# Mutating a minibinder against a Legionella DUF4189 protein

The target was a DUF4189 domain-containing protein from Legionella.

Target sequence: MKNKLITIAFCSIFLLSQTTLSAELSDSNYWKCTSYDADNKSWTAHSDYQITSINKAFDACKKQSRVPTTCKTSKEDCEAIVNGMTTRAMWRCLALDLAAVPWFSNIYDKASDAAMGAKAYCQANSALPETCYVYLFTCRNLNVRNF

Starting minibinder: ESAHERAARSLLRLASYLREAHRNGELTLEEQKAVMRPELNQIAREAIKILDSDPDNEDVYDVLDLVIILAEILNTDDEGAFDIIIEILEEILS

Predicted starting complex, target first:
């Protein structure tokens, strides 16, 4: 009877994947900040303090960017990491038009921004932009660890 | 009282009524959700409409955040969903 062997193998594979991911995410408590330039290239830095991480990411951008005068970093480009796991919410919402075509927002840390982003995306791309509406019950926080 | 607090108070009255009706055997969980969903969706539509013309209104963003969070809770099959909703609303009003 092969069912027990299949179950054991599945659990082993699943546990190994979780262990590898957990080990990479569990390093420490810190701030992770990202600087961007006009070419959408990014530079990430870590520090115990948010402002220090901002300054380090900005410095990395200024030193390495082809267009260093366009480097930007803000508090919105930062996230707190606790026990190696992100605390950032990752909301996505859906807008529909009258033709029932779905328009997915980008991912946002605030649910309301995801809703407004979905509507804006629908309005910019729909054949019937005046009919765009957000269906509230399609909004999801994709980062379950933030619950 | 802010719009966020007014919305929370209105939703608390509704959620408390629906929980009592469920405890009394008058409504199933799905019947509670069927009453609550249109109210959440209507509040969200009004909030989005306001934010279209007043995109700096943080109080209305807080309303929209609230109703999206409550909608996610209603998407569960948890019999305790209304206990969680009421706890959130009571915390806002405390």
């Amino acid at each position: 009877m092969k069912n027990k062997l299949i179950t054991i193998a599945f659990c082993s594979i699943f546990l190994l994947s979780q262990t590898t991911l957990s080990a990479e995410l569990s390093d420490s408590n810190y701030w992770k900040c990202t600087s961007y330039d006009a070419d959408n290239k990014s530079w990430t830095a870590h520090s115990d303090y948010q402002i220090t991480s901002i300054n380090k990411a900005f410095d990395a951008c200024k030193k390495q960017s082809r267009v260093p005068t366009t480097c930007k970093t803000s508090k919105e480009d930062c996230e707190a990491i606790v026990n190696g796991m992100t605390t950032r919410a990752m909301w996505r919402c859906l807008a529909l038009d009258l033709a029932a075509v779905p328009w997915f927002s980008n991912i946002y840390d605030k649910a309301s921004d995801a809703a407004m982003g979905a509507k804006a995306y629908c309005q910019a791309n729909s054949a019937l932009p005046e009919t765009c509406y957000v269906y509230l019950f399609t909004c999801r926080n994709l980062n379950v660890r933030n619950f | 009282e802010s719009a966020h607090e007014r919305a929370a108070r209105s939703l608390l009255r509704l959620a408390s009524y629906l929980r009592e009706a469920h405890r009394n055997g008058e409504l199933t969980l799905e019947e509670q959700k069927a009453v609550m969903r249109p109210e959440l969706n209507q509040i969200a539509r009004e909030a989005i409409k306001i934010l279209d013309s007043d995109p700096d209104n943080e109080d209305v963003y807080d309303v929209l955040d609230l109703v999206i969070i409550l909608a996610e809770i209603l998407n569960t099959d948890d019999e305790g969903a209304f206990d969680i909703i009421i706890e959130i609303l009571e915390e806002i009003l405390s």

All structures, and all verdicts on whether binding rose, fell or held steady, were computed rather than measured.

## 1. L to R at position 40

Mutating L to R at position 40 sent computed binding sharply down. The leucine, on binder helix 2, had rested against target F137, whereas the arginine variant could not be placed reliably. A charged group was probably a poor partner for that aromatic ring.

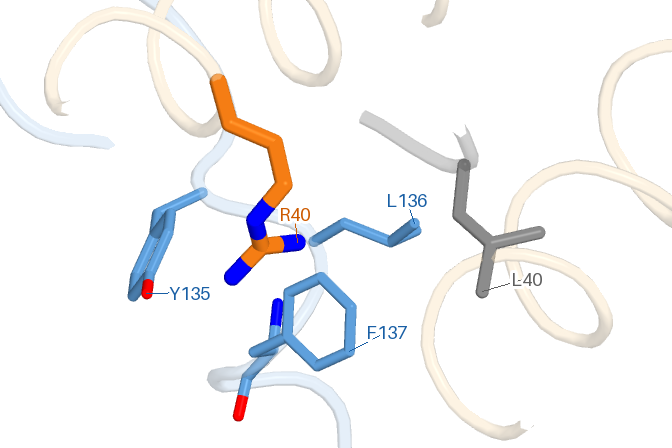
L (gray) to R (orange) at position 40, overlaid on the earlier pose, with target Y135, L136 and F137 in blue. Here and below, any dashes link polar atoms that lie close in one sampled model; some don't hold up in repeat predictions, and the text doesn't count them.

## 2. L to T at position 64

The variant with L to T at position 64 underperformed in silico, leaving the starting design as the baseline. This helix 3 leucine had lain across target S112 and M116. Threonine gave no dependable pose, perhaps because a shorter, more polar side chain covered that surface poorly.

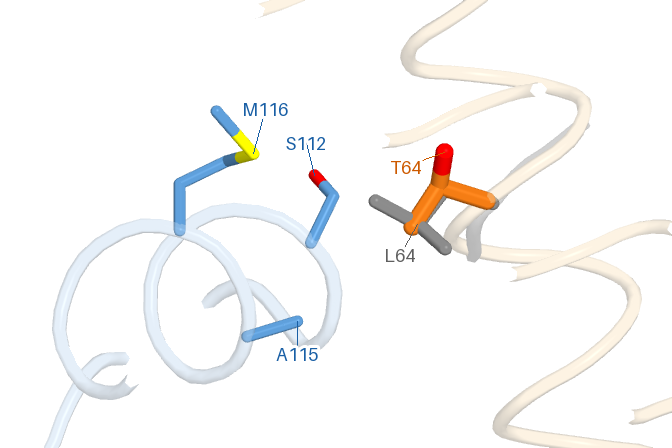
L to T at position 64, with target S112, A115 and M116.

## 3. Y to R at position 61 and T to S at position 76

Together, Y to R at position 61 and T to S at position 76 were predicted to be beneficial, and both entered the baseline. On helix 3, the tyrosine had only grazed target S112, D113 and M116, while arginine formed a salt bridge with D113. Loop residue 76 went from no stable contact to brushing target R145, and binder N75 gained packing against target F137. Charge pairing was a plausible explanation, but neither mutation was tested alone.

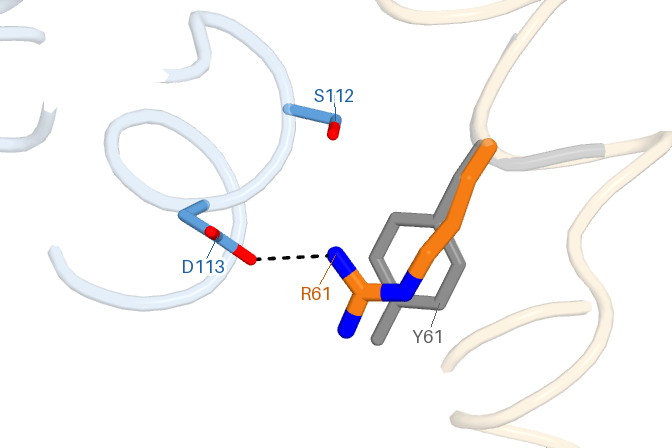
Y to R at position 61, with target S112 and D113 and the old binder overlaid on the new pose.

## 4. L to F at position 29

Changing L to F at position 29 left computed binding about level and was not kept. Neither side chain at this helix 2 site engaged the target consistently. Binder D65 picked up a hydrogen bond to the backbone of target A111, without evident benefit.

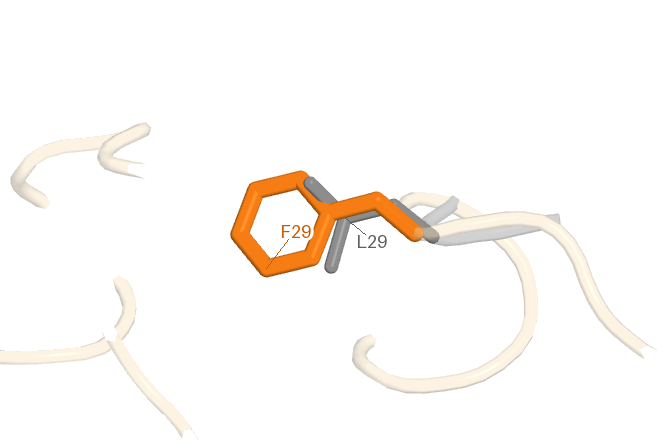
L to F at position 29, with no target residue near enough to draw.

## 5. R to Q at position 45

With R to Q at position 45, the variant outperformed the baseline in silico and replaced it. Arginine had merely skimmed target Y133 from helix 2; glutamine packed against it and hydrogen-bonded to the backbone of target V134. Nearby, binder N41 gained a hydrogen bond to target Y133 and packing on L136, although binder I48 lost target V134. The shorter amide seemed better suited to this stretch of accessible backbone.

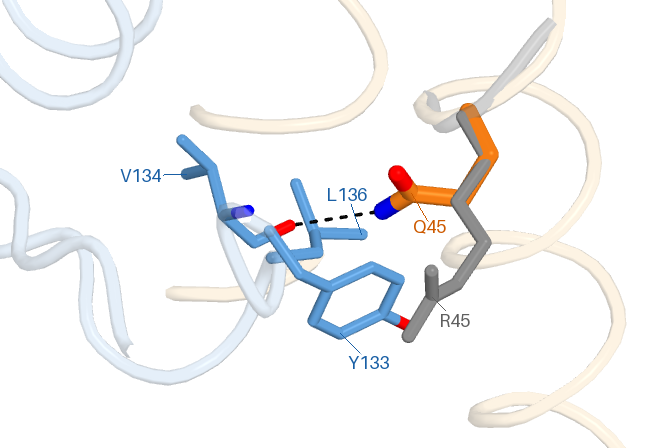
R to Q at position 45, with target Y133, V134 and L136 and the old binder superposed on the new pose.

## 6. D to W at position 52

Computed binding went up with D to W at position 52, which was carried forward. The helix 2 aspartate had formed a salt bridge with target K119. Tryptophan instead spread over M116, K119, A120 and Q123 on a target helix. Covering the nonpolar parts of those side chains was apparently worth more than the charge pair.

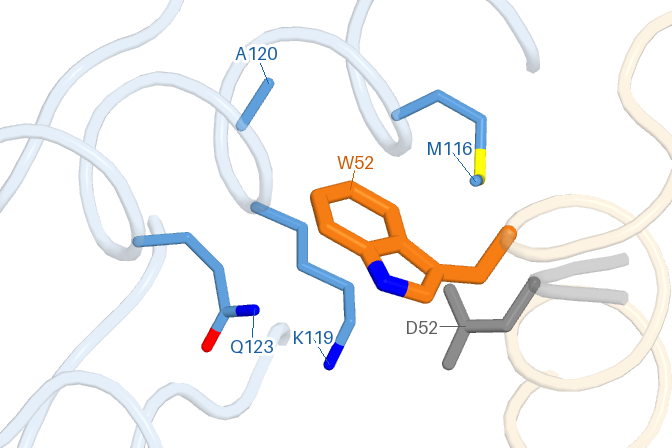
D to W at position 52, with target M116, K119, A120 and Q123.

## 7. I to A at position 68

The mutation I to A at position 68 was expected to help and joined the baseline. From helix 3, isoleucine had reached target W91, A111, L136 and C139; alanine kept only W91. Binder R61 gained packing on target S112 and binder E87 a hydrogen bond to target T52, while binder L64 lost target M116. The reduced local packing did not explain the gain, though less bulk may have let the binder seat differently.

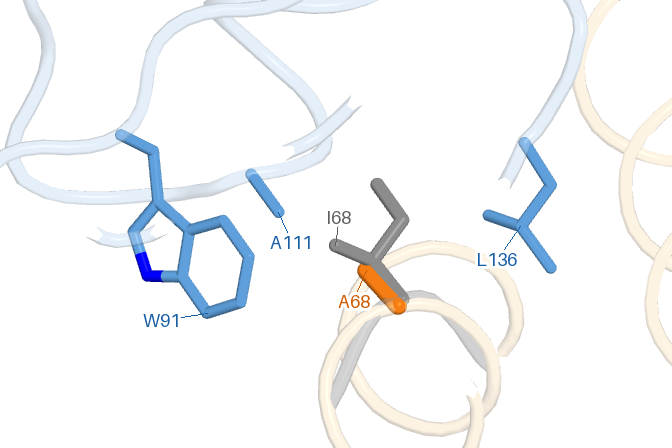
I to A at position 68, with target W91, A111 and L136 and the old binder overlaid on the new pose.

## 8. W to F at position 52 and E to L at position 91

Pairing W to F at position 52 with E to L at position 91 lowered computed binding, so neither was retained. Phenylalanine met the same target residues as tryptophan, but on helix 4 leucine lost the glutamate's contact with target I51. Binder I48, I84 and E87 also parted from target M116, Y49 and T52, respectively. The smaller ring, the helix 4 change or both could have been responsible.

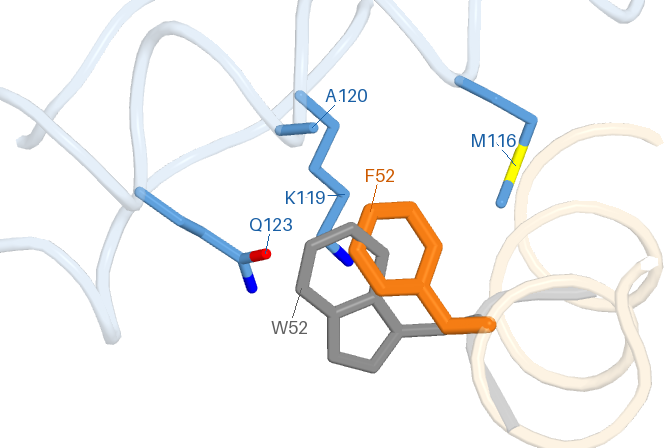
W to F at position 52, with target M116, K119, A120 and Q123.

## 9. Q to R at position 45

Reverting Q to R at position 45 was predicted to be deleterious, and glutamine stayed. Arginine still lay against target Y133 but lacked the hydrogen bond to the V134 backbone. Binder I48 regained target V134, while helix 4 contacts with target Y49, I51 and T52 dropped away. The comparison thus favored glutamine in both directions, consistent with a useful backbone hydrogen bond.

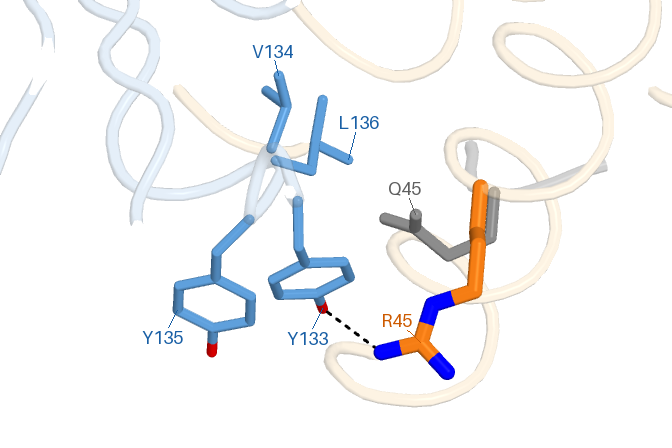
Q to R at position 45, with target Y133, V134, Y135 and L136.

## 10. I to M at position 88

The prediction for I to M at position 88 was neutral, and the baseline stood. Methionine gave up the isoleucine's packing on target I51, and its helix 4 neighbors I84, E87 and E91 lost their target contacts too. That so much could go at no clear cost suggested that this helix contributed little to predicted affinity.

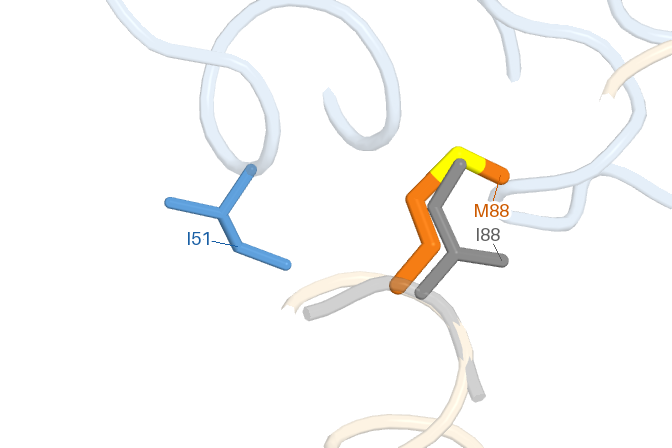
I to M at position 88, with target I51.

## 11. D to G at position 65

Computed binding fell with D to G at position 65, which was discarded. The helix 3 aspartate had hydrogen-bonded to target S112 and to the backbone of A111 and S112; glycine made no lasting contact. Some helix 4 contacts vanished as well. Losing the carboxylate was the likely cause, although glycine also tends to destabilize helices.

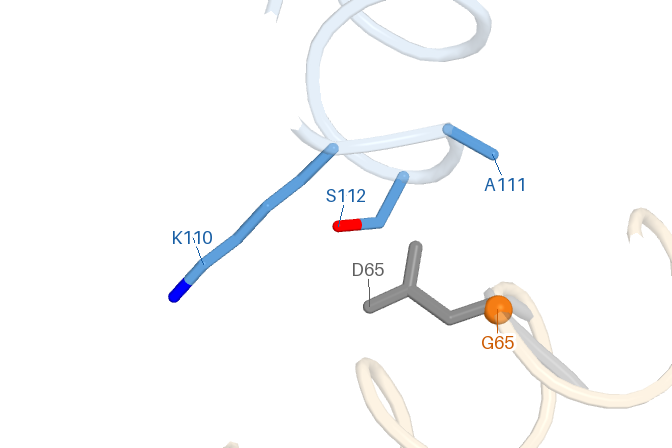
D to G at position 65, with target K110, A111 and S112.

## 12. L to K at position 64

The variant carrying L to K at position 64 underperformed badly in silico and was dropped. Leucine had packed against target S112 in the baseline, and with lysine no trustworthy binding mode emerged. Taken with the threonine result, this suggested a site that needed a nonpolar side chain.

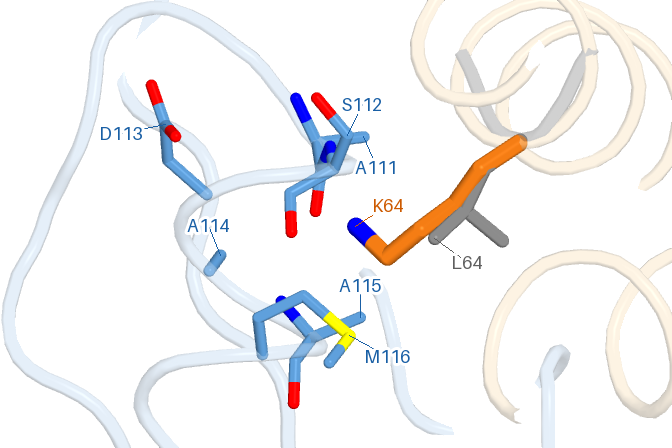
L to K at position 64, overlaid on the earlier pose, with target A111 through M116.

## 13. I to W at position 84

Substituting I to W at position 84 made little difference to computed binding, so isoleucine remained. The side chain exchanged target Y49 for F147, while binder E87, I88 and E91 let go of target T52 and I51. Once again, the helix 4 contacts looked dispensable.

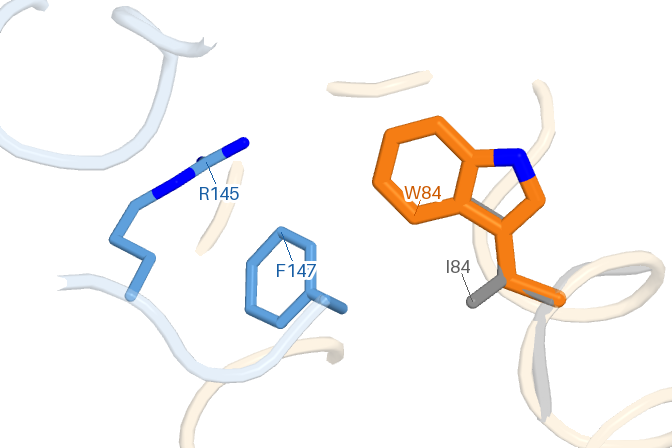
I to W at position 84, with target R145 and F147 and the old binder superposed on the new pose.

## 14. A to M at position 71

Going from A to M at position 71 was expected to hurt and was not adopted. Both residues touched target L136 and F137 from helix 3, but with methionine, binder R37, L40 and L74 all lost F137. The longer side chain probably crowded its neighbors off the ring.

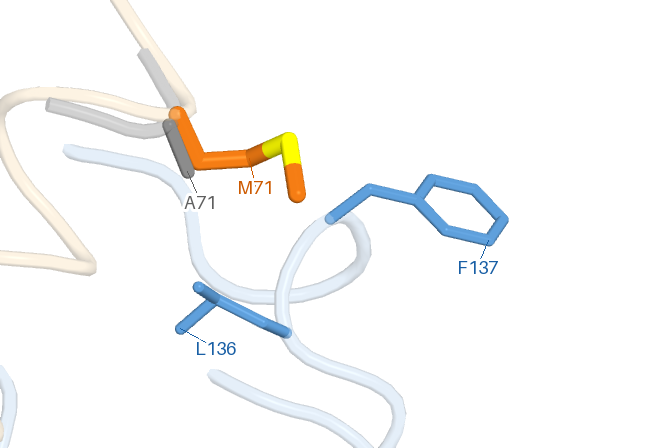
A to M at position 71, with target L136 and F137.

## 15. L to F at position 40 and N to H at position 41

Combining L to F at position 40 with N to H at position 41 was predicted to be strongly deleterious, and the baseline held. Phenylalanine still met target F137. Histidine kept target Y135 but lost the asparagine's packing on L136 and its hydrogen bonds to Y133 and the L136 backbone. Among other shifts, binder Q45 left target Y133. The disrupted polar network was a reasonable suspect, but added bulk at position 40 could not be excluded.

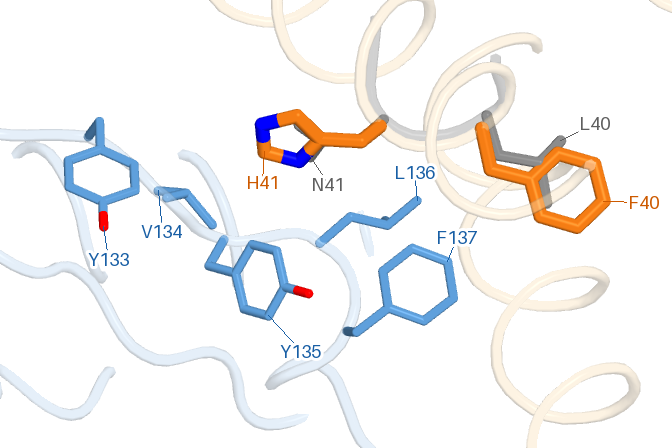
N to H at position 41 and L to F at position 40, with target Y133 through F137.

## 16. L to W at position 51

Computed binding dropped steeply with L to W at position 51, which was rejected. This helix 2 leucine had sat against target M116, and the tryptophan variant found no convincing pose. Unlike neighboring position 52, the site may have lacked room for an indole.

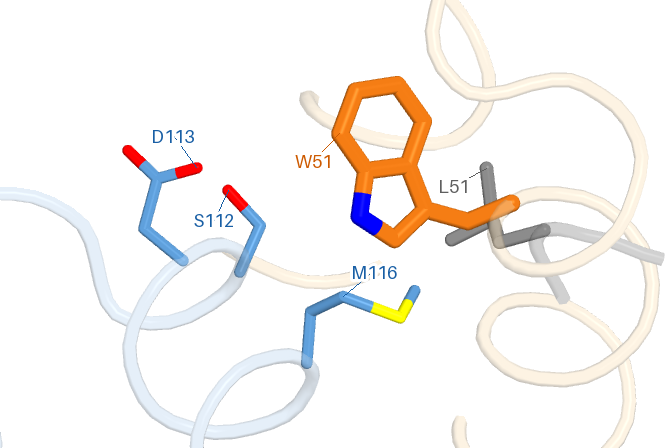
L to W at position 51, with target S112, D113 and M116.

## 17. A to M at position 71 and E to F at position 87

The variant joining A to M at position 71 with E to F at position 87 greatly underperformed in silico and was set aside. Methionine retained target L136 and F137, but binder R37 and L40 again lost F137, and binder N41 lost target Y135. Phenylalanine forfeited the glutamate's hydrogen bond to target T52. The fall exceeded that for methionine alone, suggesting an added cost from position 87 in this combination.

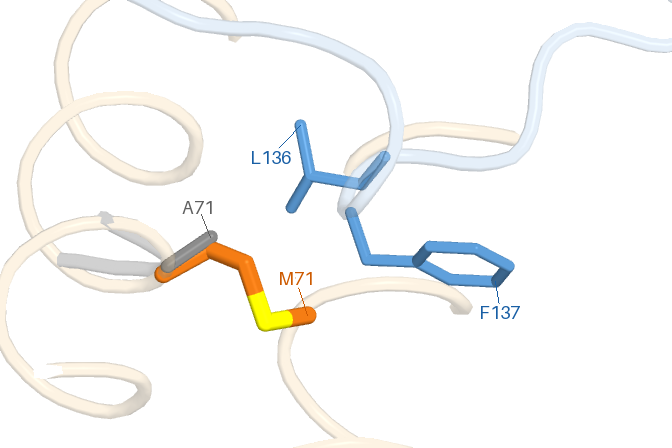
A to M at position 71, with target L136 and F137 and the old binder overlaid on the new pose.

## The final design and what the target wants

The best design was variant 7, with far better predicted binding than the start. It carried R to Q at position 45, D to W at position 52, Y to R at position 61, I to A at position 68 and T to S at position 76.

Final sequence: ESAHERAARSLLRLASYLREAHRNGELTLEEQKAVMRPELNQIAQEAIKILWSDPDNEDVRDVLDLVAILAEILNSDDEGAFDIIIEILEEILS

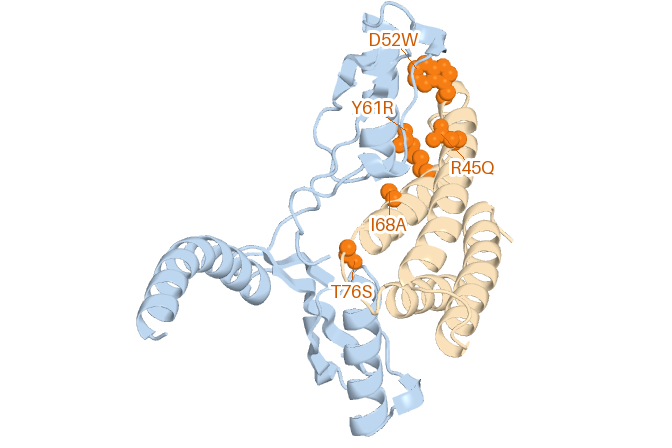
The final complex, with the target pale blue, the binder pale orange and side chains that differ from the start as orange spheres.

The predictions favored an interface carried by binder helices 2 and 3. Binder R37, L40, A44, V67, A71 and L74 surrounded target L136 and F137, and alanine was preferred to the larger residues tried at positions 68 and 71. Alongside, the amides of binder N41 and Q45 hydrogen-bonded to target Y133 and the nearby backbone. Binder E72 paired with target R140 but was never varied.

Along the target helix from A111 to Q123, the favored arrangement was leucine at binder positions 51 and 64, a broad aromatic at 52, a hydrogen-bonding aspartate at 65 and probably arginine at 61, facing target D113. Helix 4 contacts appeared secondary. The predictions argued against charge at position 40, polar or charged residues at 64, arginine at 45, glycine at 65 and extra bulk at 51 or 71.